The target was an anti-sigma factor from Streptomyces.

Target sequence: MPEPAEPPEPEPADETSADPERRALPADAAAMWLVRASGELDLDTVGALREELEEAAARYPVVILDLSLVDFGDSSFLNFLIRVRATTRLRLVAPTEPLRQLFALTGTDTVLDVYDTIGEAIDAG

Starting minibinder, 79 residues: SPAAERRIAELEKEARRIRYNMENLKEKYEADKQFVLNSELSEEEKKMVLDRQKENAPKLMVESKARLEEIKAEIAALQ

Structure prediction before any mutation:
């Protein structure tokens, strides 16, 4: 059951951790869930994020992943994104320069959906 | 000055990383290619991604050379 048809808040612009709150905007029949990641993401550290994203992908047709606080990602992280992308509409927000370089050099920026802001990711329909 | 010394050290570290990456460009390109080939992307998506890799590799080389020249000039100005 979605919240009343309120305009989506331009939210959450400032959240720095994975947060199912309000943001879950829609407590609701809302089609979207926001997950925030931070730090370095590699084979040793991606596990908690993977569990959270897989759970969200099972419940929501759109998952928004905020990458603005992710300092590093490697091929393990990238492979994980590709796997999640196959099971939900995965929208990536504000990847840092190291991540943008990873996506560009591997060419995966042609298949990953990247947005500059959470609001844009919500509005993409 | 201490600020200039810190900046020079940062620039020298960046330059070493760039030179290392340029010396290893072929190996990295092949590794990224194998990553994509072994991924769960569709065959159409693999082709699109691999074509993007081919397009980006020479741009990275040009950009790396340009950045090394900028670093060289900035260090010279700080000394």
């Amino acid at each position: 059951m979605p919240e009343p048809a309120e305009p989506p808040e331009p939210e959450p612009a400032d959240e720095t951790s994975a947060d199912p709150e309000r943001r879950a905007l829609p407590a609701d029949a809302a089609a979207m869930w926001l997950v925030r990641a931070s730090g370095e993401l590699d084979l040793d550290t991606v596990g908690a994020l993977r569990e959270e994203l897989e759970e969200a992908a099972a419940r929501y047709p759109v998952v928004i992943l905020d990458l603005s606080l992710v300092d590093f990602g490697d091929s393990s992280f990238l492979n994980f994104l590709i796997r999640v992308r196959a099971t939900t509409r995965l929208r990536l927000v504000a990847p840092t320069e190291p991540l943008r370089q990873l996506f560009a050099l591997t060419g995966t920026d042609t298949v990953l959906d990247v947005y500059d802001t959470i609001g844009e990711a919500i509005d993409a329909g | 000055s201490p600020a200039a010394e810190r900046r020079i050290a940062e620039l020298e570290k960046e330059a070493r990383r760039i030179r290392y990456n340029m010396e290893n460009l072929k190996e990295k390109y092949e590794a990224d290619k194998q990553f994509v080939l072994n991924s769960e992307l569709s065959e159409e998506e693999k082709k699109m991604v691999l074509d993007r890799q081919k397009e980006n590799a020479p741009k990275l080389m040009v950009e790396s050379k340009a950045r090394l020249e900028e670093i060289k000039a900035e260090i010279a100005a700080l000394q």

All structures and changes in binding described here were predicted by computation, and none was measured.

## Mutant 1: L41T

L41T underperformed the starting sequence in silico. Leu41, in the loop between the binder's two helices, had rested against the target's Ile82, and with threonine there the binder could not be placed reliably on the target. The shorter, more polar side chain was probably a poor partner for isoleucine. The starting sequence remained the working design.

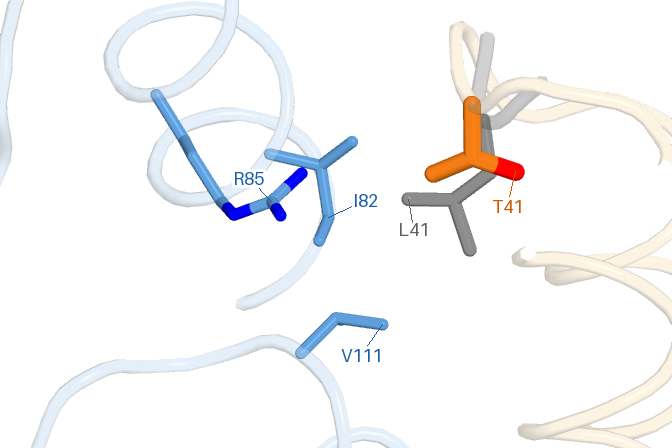
L41T beside target residues Ile82, Arg85 and Val111, with the old side chain in gray, the new one in orange and the target's residues in blue. These views use one predicted model apiece and draw its polar contacts as dashes; a bond that most other predictions lack is treated as absent in the text.

## Mutant 2: Q53A

Q53A was expected to help, and it entered the working design. On the binder's second helix, Gln53 had touched the target's Thr106 and hydrogen-bonded to its backbone. Alanine gave up the bond but kept the contact. Elsewhere, binder residues Leu25 and Lys28 came against the target's Leu105, and binder Asn56 against the target's Ala104. The smaller side chain may have let the helices settle more closely onto the target.

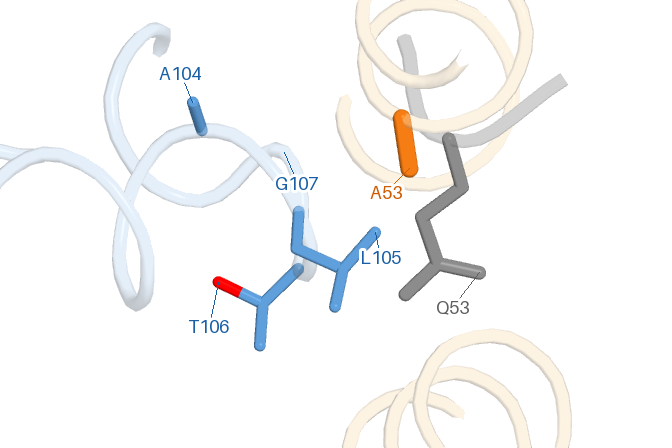
Q53A with the target's Ala104, Leu105, Thr106 and Gly107.

## Mutant 3: V49A

The V49A mutant outperformed the working design in silico and replaced it. Binder Val49 had reached Gly107, Thr108 and Val111 on the target, whereas alanine met only Gly107. The binder's Leu60 also lost touch with the target's Gln101, so the contacts alone did not explain the gain. One possibility is that Gly107, a loop residue with no side chain, allowed a close approach that branched valine obstructed.

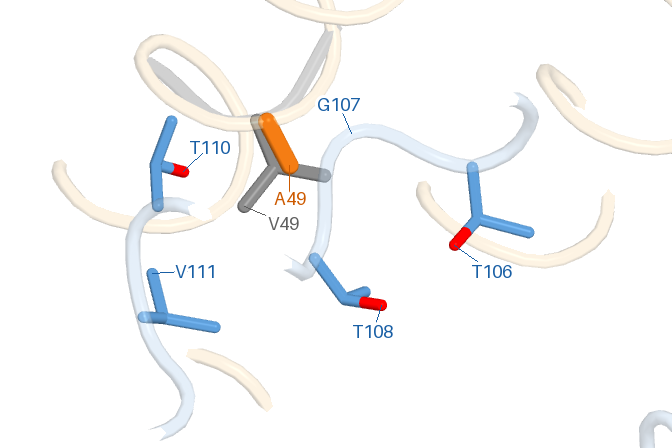
V49A facing target residues Thr106, Gly107, Thr108, Thr110 and Val111.

## Mutant 4: L60F

L60F made no appreciable difference to predicted binding and was left out. Leu60, farther along the binder's second helix, had lain against the target's Leu105. Phenylalanine kept that contact and extended to the target's Gln101, while binder Met48 picked up the target's Thr110. Touching more of the target brought no evident advantage.

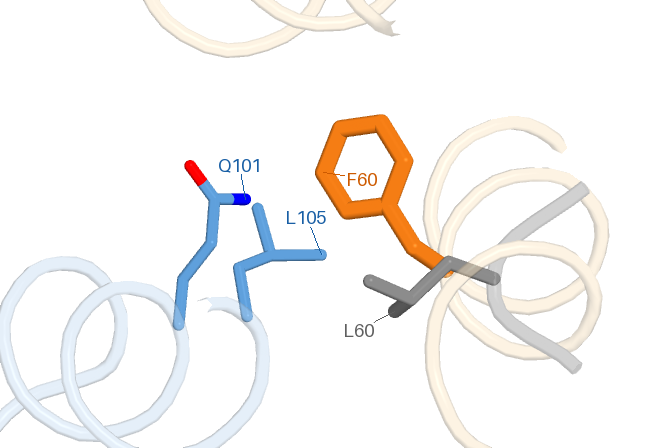
L60F next to Gln101 and Leu105 of the target.

## Mutant 5: K28R/D32M

Together, K28R/D32M were expected to help, and both swaps were carried forward. On the binder's first helix, Lys28 had only grazed the target's Leu105, but arginine lay more fully against it. Met32 met the target's Leu105 and Thr106 as Asp32 had, without bringing a charge to them. Binder Asn56 also gained a hydrogen bond to the target's Asp109, and binder Leu60 reached the target's Ala104. Better cover for the hydrophobic Leu105 was a plausible cause, though neither swap could be credited alone.

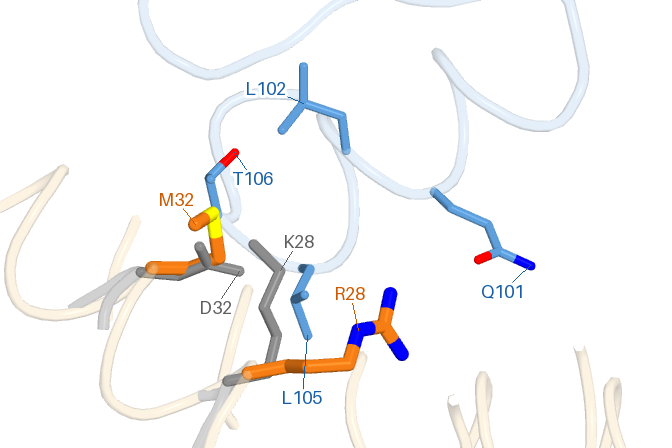
K28R/D32M near the target's Gln101, Leu102, Leu105 and Thr106.

## Mutant 6: E45M

With E45M, predicted binding stayed about level, so the working design kept Glu45. This residue, early in the binder's second helix, had formed a salt bridge with the target's Arg85 and leaned on its Val111. Methionine touched both but could not pair charges. The salt bridge therefore appeared replaceable, perhaps because a flexible nonpolar chain made up for it through packing.

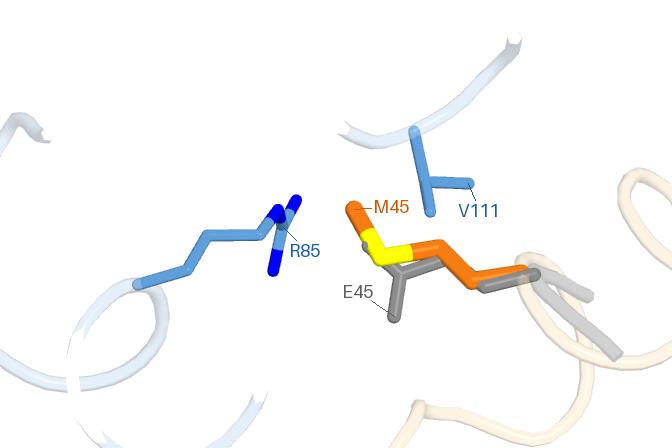
E45M alongside target residues Arg85 and Val111.

## Mutant 7: R52Y

R52Y was expected to hurt badly and was dropped. The binder's Arg52 had stretched across Gly107, Asp109 and Thr110 of the target, forming a salt bridge with Asp109. Tyrosine touched the same residues, but the bridge disappeared, as did the hydrogen bond from binder Asn56 to Asp109. A rigid, uncharged ring probably crowded this acidic group while leaving it short of polar partners.

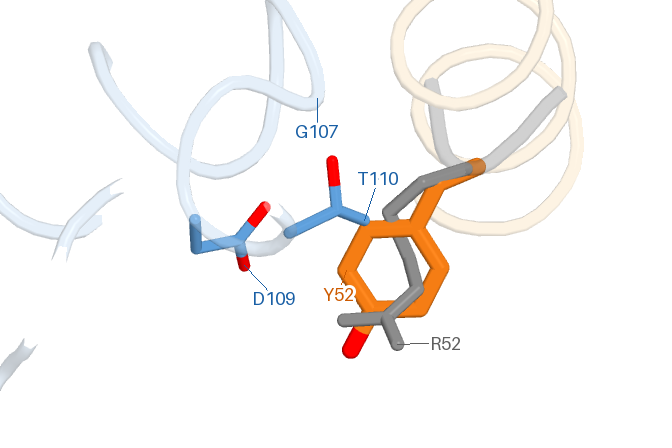
R52Y with Gly107, Asp109 and Thr110 on the target.

## Mutant 8: R28L

In silico, R28L underperformed by a wide margin, and the binder kept Arg28. Arginine had lain against the target's Leu105, whereas leucine found no lasting contact with the target. Glu40 in the binder's loop also lost its contact with the target's Arg83. Pairing leucine with leucine makes chemical sense, but this position apparently needed a longer side chain to span the gap.

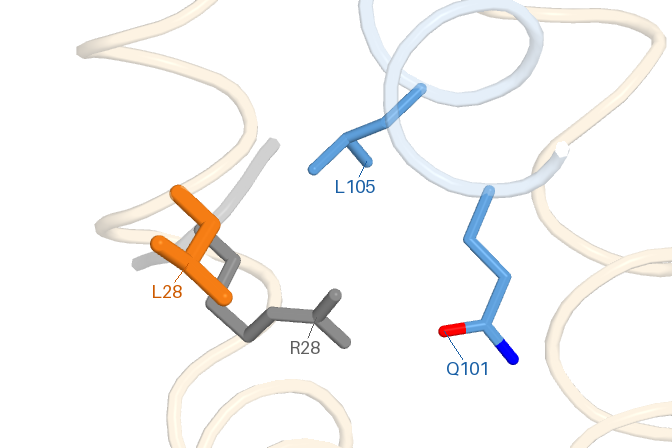
R28L shown with the target's Gln101 and Leu105.

## Mutant 9: E45K

E45K fell far behind the working design in silico and was not kept. Binder Glu45 had paired with the target's Arg85 and touched its Val111, but the lysine mutant yielded no dependable bound structure. Since uncharged methionine had been tolerated here, losing the salt bridge was unlikely to be the whole reason. Repulsion between lysine and Arg85 was the likelier one.

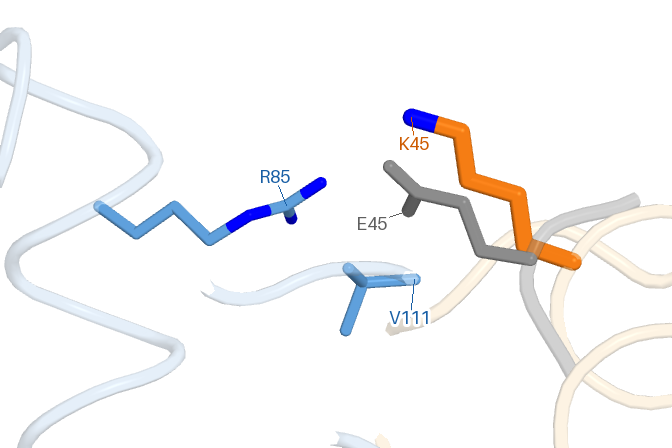
E45K laid onto the earlier design's pose, near target residues Arg85 and Val111.

## Mutant 10: A49L

A49L was expected to hurt severely, so alanine stayed. The binder's Ala49 had sat against the target's Gly107, and with leucine in its place the arrangement of the complex became uncertain. No new contacts could be trusted, but the result agreed with the earlier preference for alanine over valine. There seemed to be little room between this helix and the target's backbone.

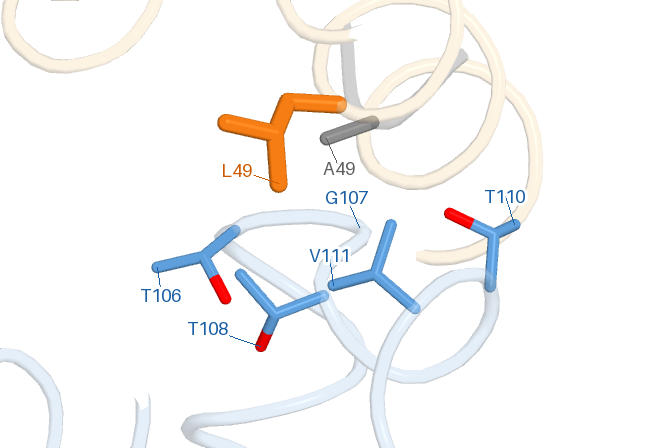
A49L superimposed on the earlier design's pose, with the target's Gly107, Thr108 and Val111 among the residues drawn.

## Mutant 11: R52K

R52K performed about as well as the working design in silico, and arginine was retained. Lysine covered the same target residues, Gly107, Asp109 and Thr110, although it formed no salt bridge with Asp109. Set beside the tyrosine result, this suggested that a flexible, positively charged chain near the aspartate mattered more than the exact bridge.

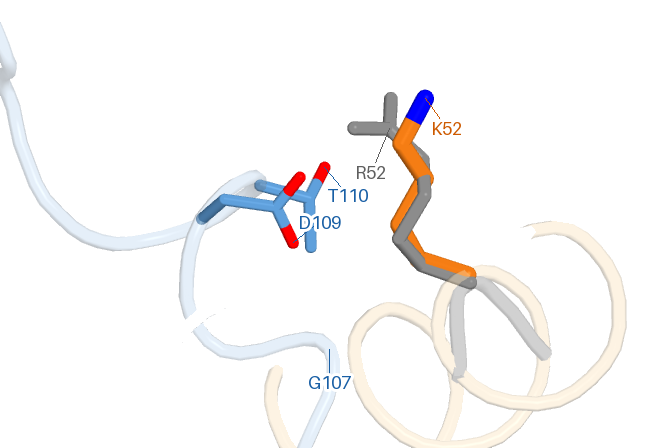
R52K beside the target's Gly107, Asp109 and Thr110.

## Mutant 12: A53T

The swap A53T underperformed in silico and was set aside. Where the binder's Ala53 had simply rested on the target's Thr106, threonine hydrogen-bonded to the target backbone at Leu105, Thr106 and Gly107. Binder Met48 also gained a contact with the target's Thr110. Like glutamine before it, threonine offered hydrogen bonds yet trailed alanine, perhaps because they did not repay the extra bulk and the cost of stripping water from polar groups.

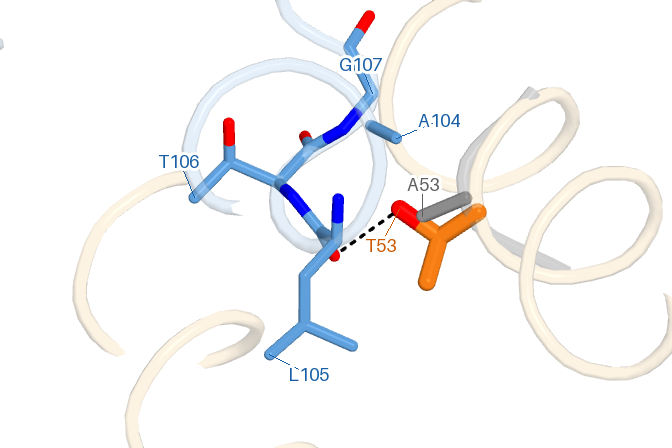
A53T along the target stretch from Ala104 to Gly107.

## Mutant 13: L60F

Tried on the working design that now carried K28R/D32M, L60F was expected to hurt and was not adopted. Phenylalanine kept leucine's contacts with the target's Ala104 and Leu105 and added Gln101, and binder Met48 again met the target's Thr110. However, the target's Asp109 lost its packing with binder Arg52 and its hydrogen bond with binder Asn56. That bond had been absent when L60F was first tried, which may explain why a once neutral swap now carried a cost.

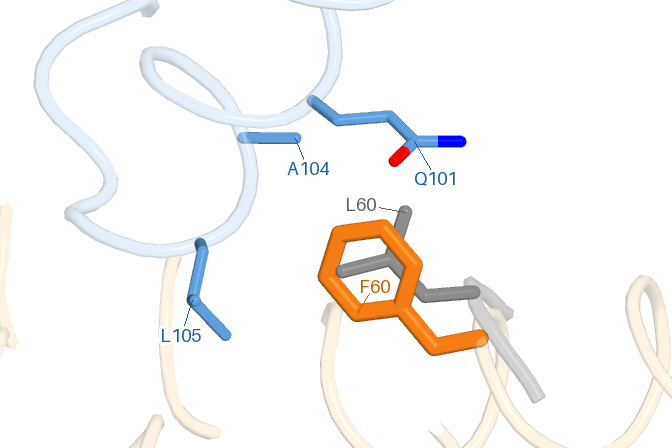
L60F among target residues Gln101, Ala104 and Leu105.

## Mutant 14: M32G

M32G outperformed in silico and became part of the working design. Binder Met32 had pressed on the target's Leu105 and Thr106, which glycine only brushed. Meanwhile, the binder's Leu25 and Ala53 gained contact with Leu105, and its Arg28 formed a hydrogen bond to the target's Gln101, though binder Leu60 let go of the target's Ala104. Glycine usually destabilizes a helix, but here removing the side chain may have let its neighbors fit the target better.

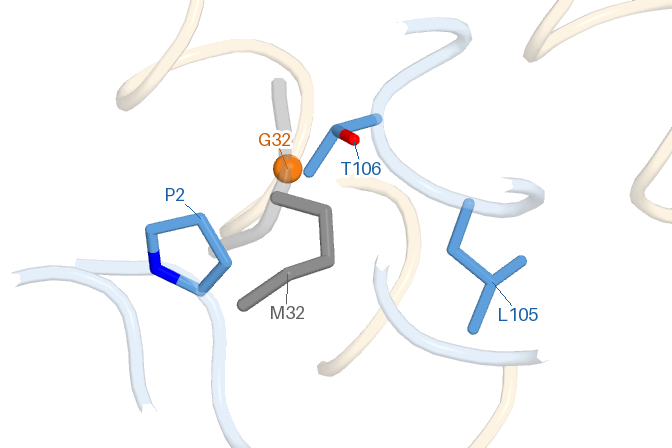
M32G with the old binder laid onto the new pose, showing the target's Pro2, Leu105 and Thr106.

## Mutant 15: L41P/E45R

The double swap L41P/E45R underperformed heavily in silico, and neither change was kept. Binder Leu41 had covered the target's Ile82, and binder Glu45 had engaged its Arg85 and Val111. The mutant had no reliable docked position. Proline may have distorted the loop, and arginine may have repelled Arg85. Both positions had been sensitive to single swaps, so the damage could not be assigned to either.

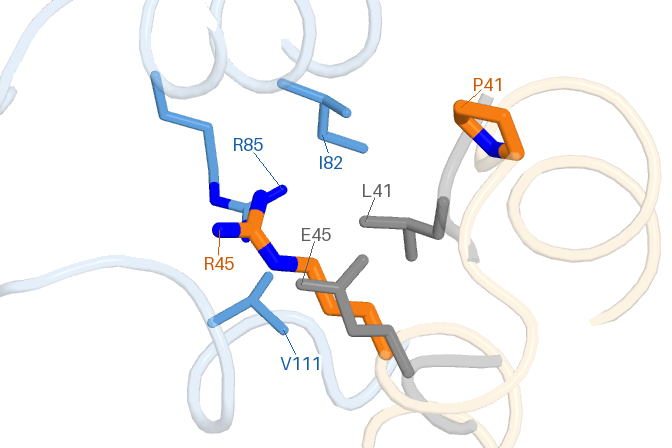
L41P/E45R placed on the earlier design's pose, by the target's Ile82, Arg85 and Val111.

## Mutant 16: R17E/A49S

R17E/A49S was expected neither to help nor to hurt, leaving the working design unchanged. Arg17, on the binder's first helix, had only skimmed the target's Glu97, and glutamate made no consistent contact. Binder Ser49 stayed against the target's Gly107 and added a hydrogen bond to its backbone. The binder's Met48 gained the target's Thr110, while its Ala53 lost the target's Leu105. Serine seemed small enough to fit, although the two swaps could have offset each other.

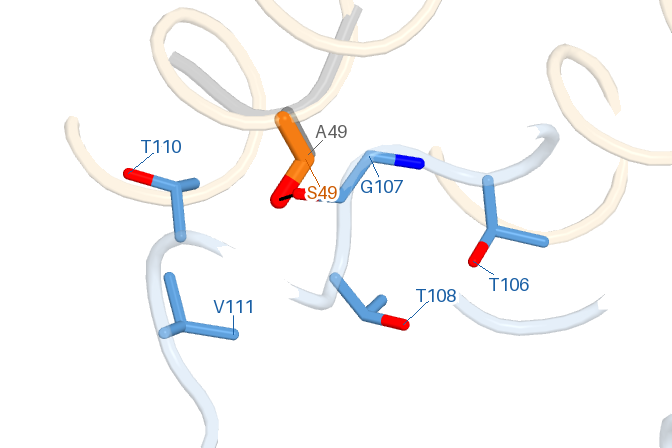
A49S opposite target residues Thr106, Gly107, Thr108, Thr110 and Val111.

## The final design and what the target favored

The best design of the series was mutant 14, which differed from the start by K28R/D32G/V49A/Q53A. It far outperformed the starting sequence in silico, and its interface was predicted with confidence.

Final sequence: SPAAERRIAELEKEARRIRYNMENLKERYEAGKQFVLNSELSEEEKKMALDRAKENAPKLMVESKARLEEIKAEIAALQ

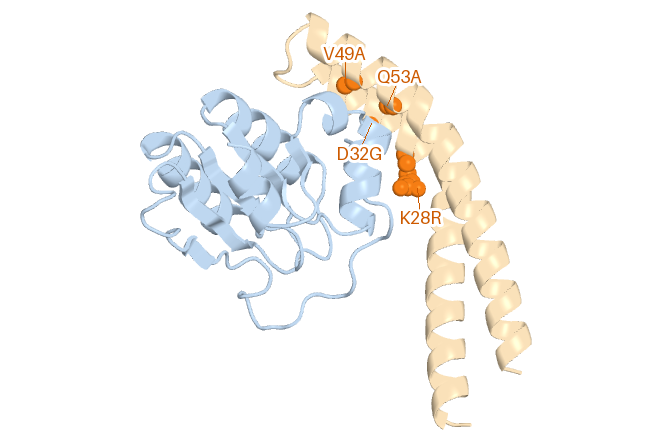
The whole final complex, with the target in pale blue, the binder in pale orange and the side chains that differ from the start as orange spheres.

The predictions favored small binder residues facing the target's Leu105, Thr106 and Gly107: glycine over methionine at 32, and alanine at 49 and 53. Longer side chains surrounded them. The binder's Leu25, Arg28 and Leu60 gathered around the target's Leu105, with arginine strongly preferred to leucine at 28 and phenylalanine offering no gain at 60.

A second hydrophobic patch centered on the target's Ile82, where leucine was preferred to threonine at binder position 41. Binder Phe35 spanned the target's Ser75, Leu78, Asn79, Ile82 and Thr106, though it was never varied.

At the target's charged residues, the predictions favored arginine or lysine at binder position 52, near Asp109, and glutamate or methionine at 45, near Arg85. The final model also had binder Asn56 hydrogen-bonding to the target's Ala104 and Asp109, and salt bridges from binder Glu40 and Glu63 to the target's Arg83 and Arg100, respectively, but no swap tested those binder positions.

The choices to avoid, by these predictions, were a positive charge at binder position 45, tyrosine at 52, a bulky residue at 49, and glutamine or threonine at 53. Extra contacts and hydrogen bonds were poor guides on their own, and the favored designs appeared to be those that left the helices room to sit close to the target.